# Design review of a minibinder for a Helicobacter FeoA-like protein

The binder covers a face of β-strands, bordered by loops and helices, on a ferrous iron transporter FeoA-like domain-containing protein from an unclassified Helicobacter. It has 94 residues and meets this face mainly through helices 3 and 4 and the loop between them. All structures and binding effects here are computed, not measured.

Target sequence: MTLINAVHGKYYKIDKIDTKNQELINRFMSLGVYEGTVVTPAFETSLKQTYSVYIDGMQVALRRSEAKIIYIEEVVGEAVDNA

Starting binder: SSERRALLERVKARILETIKRGYREGRPWKEVAEEVKRIMLREGVTSDEAMSLVQAALAAFRPGSPEGNFAALVLLEALERHDRVMEALEAAAQ

In silico complex, binder last:
């Protein structure tokens, strides 16, 4: 699934970014948008052409065309099996 | 260029002032978004520059605060409206 399908209130890990555009990749990296980053939607925006997400407390704006190439996997919670 | 960067810094400052004033005065956020869109169009801001401006402006507000939420809604809507105008201008040029 991609970021446009993300549900507000859930957390996701970025799986891959499907583009060859190096300028976009570099801009994404400067914003924390890269493989392994945990993101969560800032608002419910399922019908909008613009999105915002939280990454480590920072709010990042994305166009729908950008969000469509950011593949995500739901984070099921980090199990700390020491208790 | 340095001249372009200076222009964009002035546009960012104008946008921030507009959002802060709109919040303080209790203006509807969609009305403030239209004003921000007009600022960007008047100054000849490109679609790429508009995204950079929105991102920079978002950083000026505390995420999740009432003013920050207002600002985020304004900036996202303004970006979407600006994109729509730029797309229409491109289509008309074909």

Each trial mutates the baseline, the best binder so far, and is compared with it.

1. Leu58 to Ala shortens a helix 3 side chain that packs against Ala61 in a target strand. The variant is far less likely to bind, by the model, and has no reliable docked position. Alanine probably cannot reach the strand, leaving a gap in the nonpolar contact.

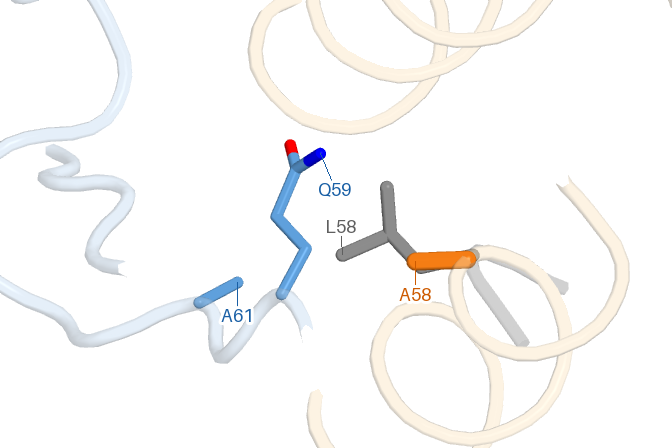
Leu58 to Ala near target Gln59 and Ala61, with the old side chain gray, the new one orange and target residues blue. In every panel, a dashed line is a polar contact in that particular model; the text follows the consensus of the predictions, so the two can differ.

2. Met51 to Leu is paired with Asp83 to Tyr. Met51, in helix 3, lies against target Ala61, Leu62 and Arg63, while Asp83, in helix 4, forms a salt bridge with that arginine. The model finds binding far less likely and settles on no clear complex. Branched leucine may fit poorly where flexible methionine lies, and tyrosine removes a charge pair, but the effects cannot be separated.

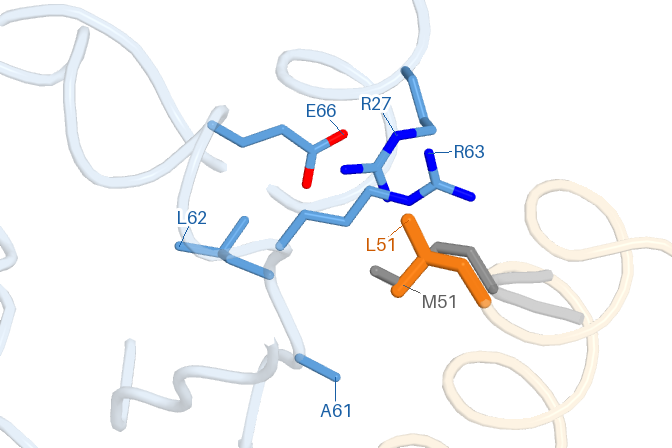
Met51 to Leu near target Ala61, Leu62 and Arg63.

3. Pro63 to Arg replaces a loop residue resting on target Tyr54. By the model, this design is less likely to bind. Arginine still touches Tyr54 and also reaches target Gly57, so lost contact is not the explanation. Proline's rigid ring may help hold the loop in shape.

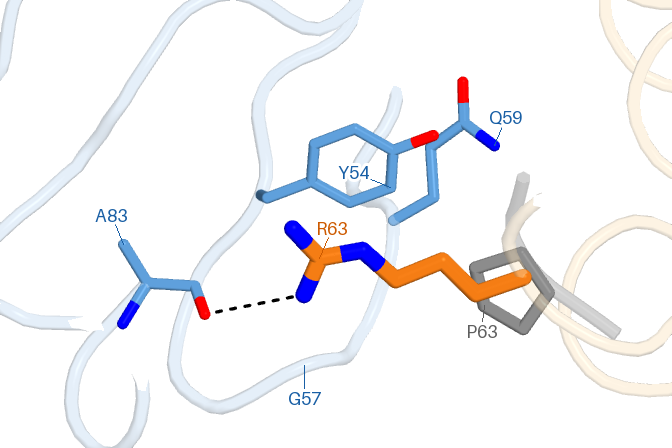
Pro63 to Arg near target Tyr54 and Gly57.

4. Leu76 to Tyr alters a helix 4 residue that packs against target Phe43, Thr50, Tyr51 and Ser52, and hydrogen-bonds through its backbone to Thr50. Binding becomes far less likely in the model, with no dependable placement of the binder. The enclosed site probably lacks room for a larger ring with a polar tip.

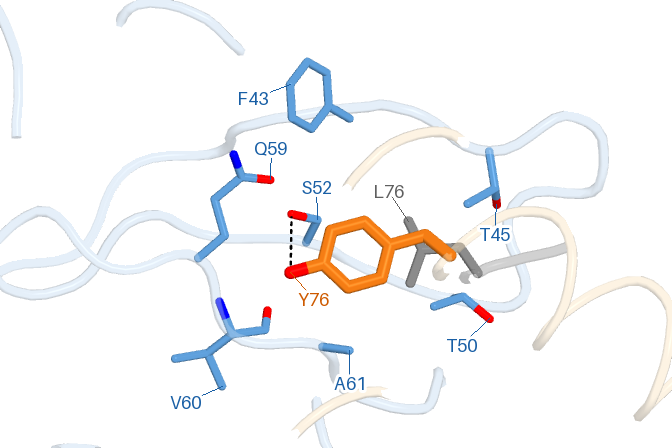
Leu76 to Tyr near target Phe43, Thr50 and Ser52.

5. Ala57 to Gly removes a helix 3 methyl group that makes no lasting contact with the target. The model rates the variant more likely to bind, and it becomes the baseline. Gly57 makes no steady contact either, but neighboring Leu58 now also packs on target Gln59 and Val60. Binder Gln55 gains packing on target Ala61 while losing its hydrogen bond to the Gln59 backbone. Glycine usually destabilizes helices, but here it may let helix 3 settle better against the strand.

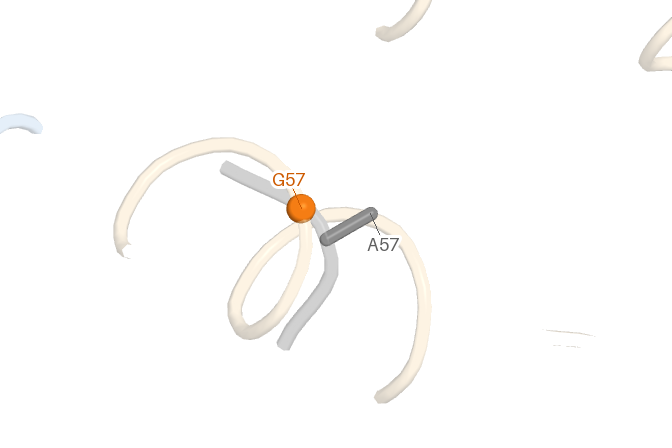
Ala57 to Gly, with no target residue close enough to draw.

6. Met51 to Glu puts a charge on the side chain covering target Ala61, Leu62 and Arg63. The result is far less likely to bind, by the model. Glutamate forms a salt bridge with target Arg27 and still touches Arg63, but leaves Ala61 and Leu62. Binder Glu77 and Glu80 also lose their salt bridges to target Lys48. The new charge pair apparently cannot replace methionine's nonpolar fit.

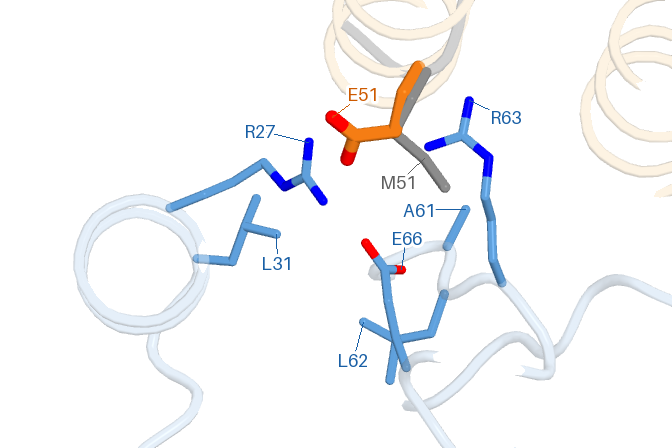
Met51 to Glu near target Arg27, Ala61, Leu62 and Arg63.

7. Pro63 to Phe comes with Glu80 to Pro. Pro63 rests on target Tyr54, and Glu80, in helix 4, pairs with target Lys48 and hydrogen-bonds to the Gln49 backbone. Modelled binding is far less likely, and no convincing complex emerges. Proline at 80 removes the carboxylate and could distort the helix, while phenylalanine may unsettle the loop. Either could be responsible.

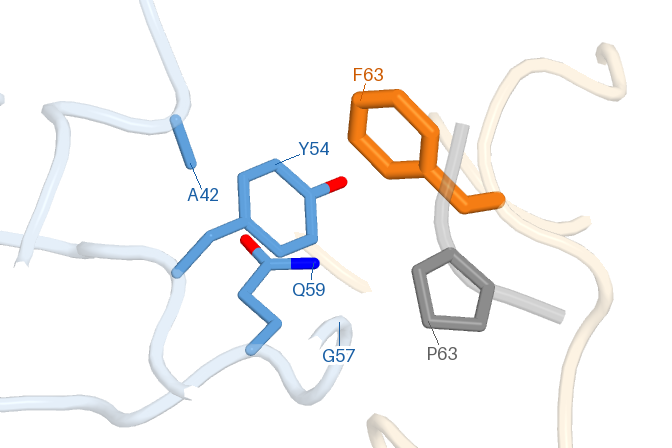
Pro63 to Phe near target Tyr54, Gly57 and Gln59.

8. Arg5 to Glu, in helix 1, accompanies Ser52 to Asp, in helix 3. Neither original residue touches the target consistently. Together they make the design more likely to bind, by the model, and both enter the baseline. Asp52 forms a salt bridge with target Arg27, while Glu5 has no steady contact. Among other shifts, binder Pro63 gains target Met58, Leu76 gains target Ala61, and Glu77 trades its bridge to target Lys48 for a hydrogen bond to the Ser46 backbone. The Arg27 pairing, added with Met51 intact, is a plausible cause, though neither mutation is tested alone.

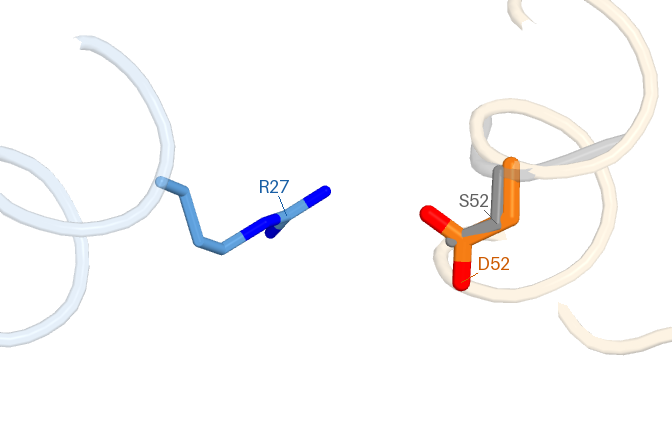
Ser52 to Asp near target Arg27.

9. Glu80 to Ile replaces a residue that, in this baseline, hydrogen-bonds to target Thr45 and the backbone of Leu47, Lys48 and Gln49. The model judges the variant far less likely to bind. Isoleucine packs on target Leu47, Gln49 and Thr50 but makes none of those bonds, and binder Leu73 and Leu76 lose target Phe43. The carboxylate seems to anchor this target loop and help position helix 4.

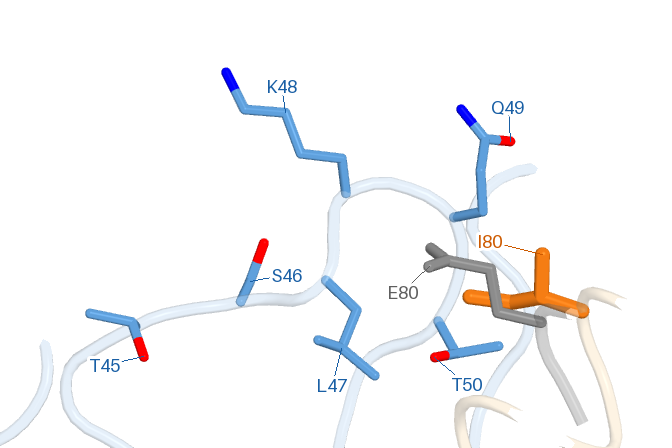
Glu80 to Ile beside the target stretch from Thr45 to Thr50.

10. Met51 to Asp is combined with Asn69 to Phe. Met51 covers target Ala61, Leu62 and Arg63, and Asn69, in helix 4, touches target Phe43. By the model, binding is far less likely, with no trustworthy arrangement of the chains. Short, charged aspartate probably shares glutamate's problem at 51, although the added phenylalanine may contribute.

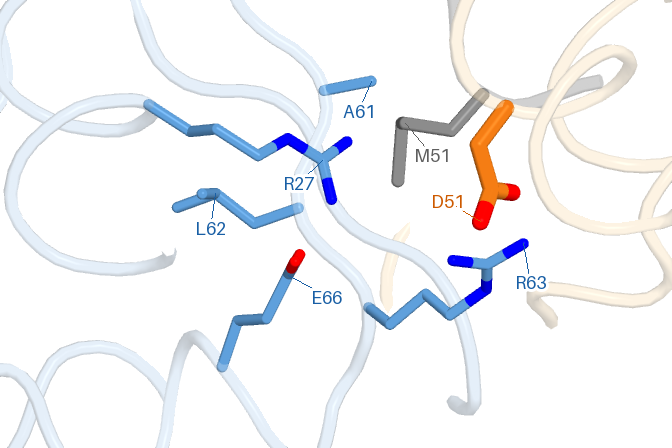
Met51 to Asp near target Ala61, Leu62 and Arg63, with the variant laid onto the baseline's pose.

11. Arg84 to Gly removes a helix 4 side chain lying against target Leu47 and Gln49. The design is about as likely to bind as before, by the model, and the baseline stays. Glycine keeps neither contact, suggesting that this packing adds little.

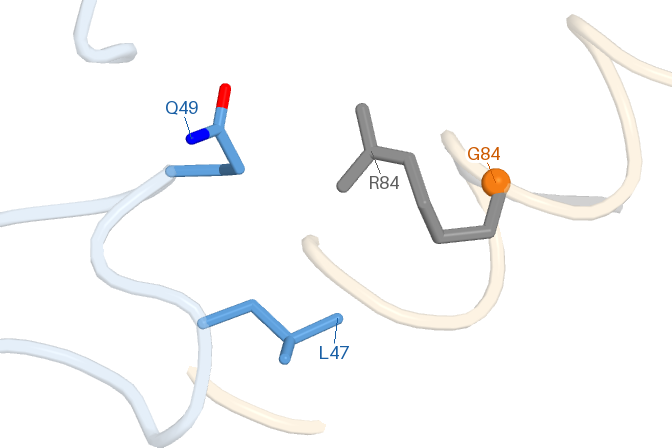
Arg84 to Gly near target Leu47 and Gln49.

12. Ala72 to Met joins Glu80 to Leu, both in helix 4. Ala72 touches target Phe43, and Glu80 holds the target loop from Thr45 to Gln49. The pair leaves the design far less likely to bind in the model. Met72 adds contacts with target Ser52 and Gln59, but Leu80 retains only packing on Gln49. The lost hydrogen bonds are a likely cause, as with isoleucine, though methionine may also crowd the interface.

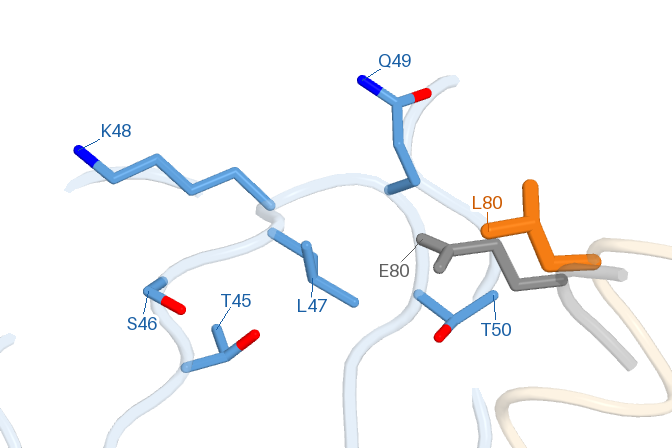
Glu80 to Leu beside the target stretch from Thr45 to Thr50.

13. Gly64 to Glu is made with Glu80 to Lys. Gly64, in the binder's loop, only grazes target Tyr54, whereas Glu80 makes its cluster of hydrogen bonds. This variant is less likely to bind, by the model. Glu64 packs on Tyr54 and Lys80 on target Gln49 and Thr50, but the cluster disappears, as do binder Glu77's bonds to target Ser46. Lysine cannot accept hydrogen bonds as glutamate does. The drop is smaller than with isoleucine or leucine, but Glu64's part in that is unknown.

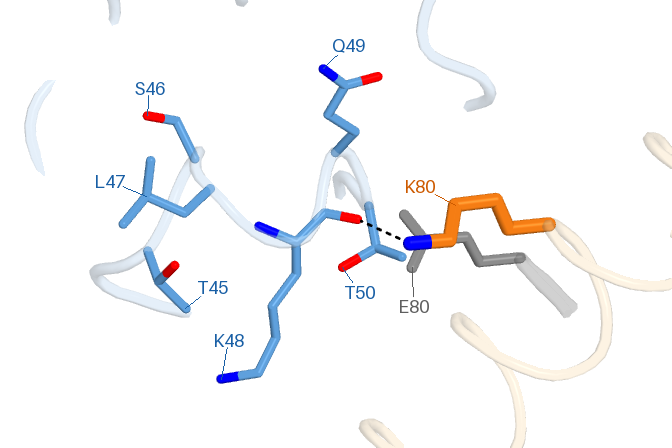
Glu80 to Lys beside the target stretch from Thr45 to Thr50.

14. Asp48 to Glu lengthens a helix 3 residue that just brushes target Arg27 and Arg63. The modelled likelihood of binding is essentially unchanged, and the mutation is not kept. Glutamate only skims Arg63, so the same charge with longer reach seems to find no firm partner.

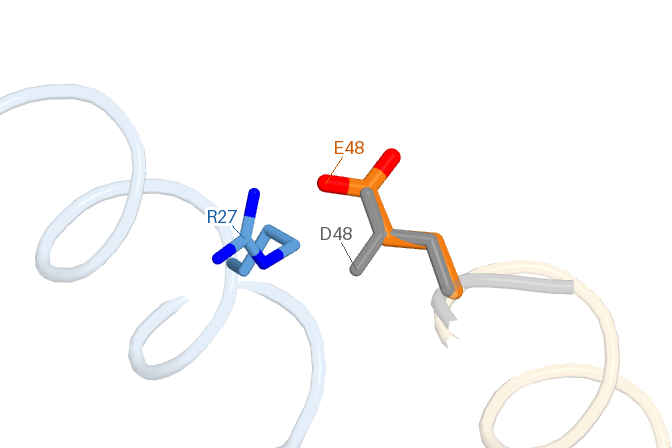
Asp48 to Glu near target Arg27.

15. Gln55 to Thr goes with Leu73 to Tyr. Gln55, in helix 3, packs on target Leu31 and Ala61 and hydrogen-bonds to the Ala61 backbone, while Leu73, in helix 4, touches target Phe43. The model makes binding less likely. Tyr73 keeps its contact, but Thr55 makes only faint contact with target Arg27 and Leu31, and binder Leu58 loses target Val60. Threonine is probably too short to reach the strand, although tyrosine's effect is not isolated.

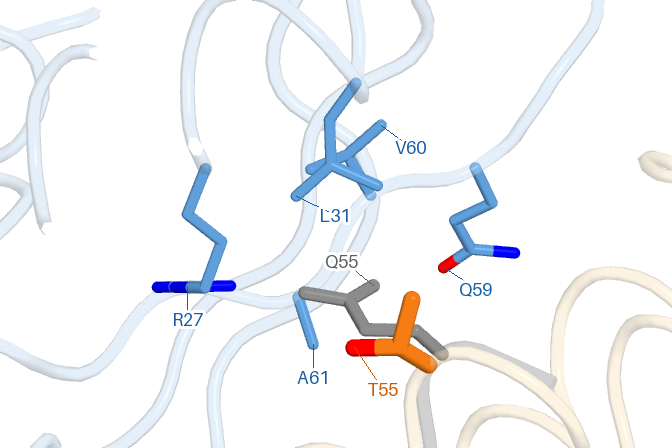
Gln55 to Thr near target Arg27, Leu31 and Ala61.

16. Leu73 to Pro changes one of the helix 4 residues packed around target Phe43. By the model, the variant is far less likely to bind. Proline scarcely reaches Phe43, binder Asn69 loses it too, and binder Pro63 leaves target Tyr54 and Met58, despite some contacts gained farther along helix 4. Proline lacks a backbone NH and probably distorts the helix, shifting the preceding loop.

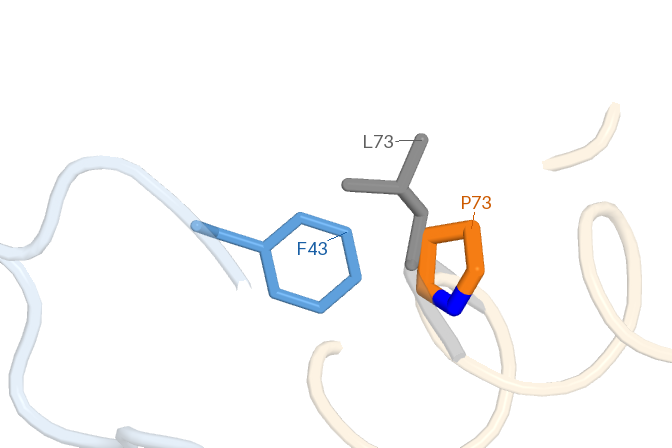
Leu73 to Pro near target Phe43.

The best design comes from trial 8 and carries Arg5 to Glu, Ser52 to Asp and Ala57 to Gly. By the model, it is far more likely to bind than the starting binder, and its interface is predicted with confidence.

Final binder: SSEREALLERVKARILETIKRGYREGRPWKEVAEEVKRIMLREGVTSDEAMDLVQAGLAAFRPGSPEGNFAALVLLEALERHDRVMEALEAAAQ

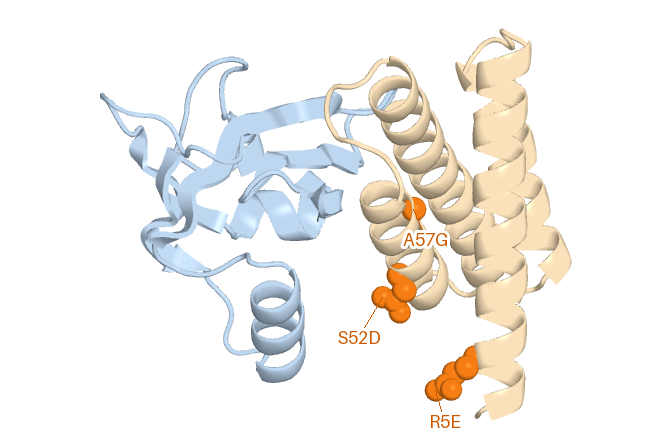
The whole final complex, with the target pale blue, the binder pale orange and side chains that differ from the start as orange spheres.

For this target, the predictions favor closely fitted nonpolar side chains over the strands. That means a flexible methionine at binder position 51 across target Ala61 to Arg63, leucine at 58 along Gln59 to Ala61, and leucine at 76 beside Phe43. They also favor proline at 63 against target Tyr54 and glycine at 57.

Among polar contacts, the clearest preference is for glutamate at binder position 80, hydrogen-bonded to the target loop from Thr45 to Gln49. Glutamine at 55 reaching the target's Ala61 backbone, and aspartates at 52 and 83 facing target Arg27 and Arg63, also appear useful, though that evidence comes from paired mutations. Binder positions 48 and 84 tolerate the changes tried. The predictions argue against an acid at 51, a short side chain at 58, a bulky ring at 76, losing the carboxylate at 80, and proline within the contact stretch of helix 4.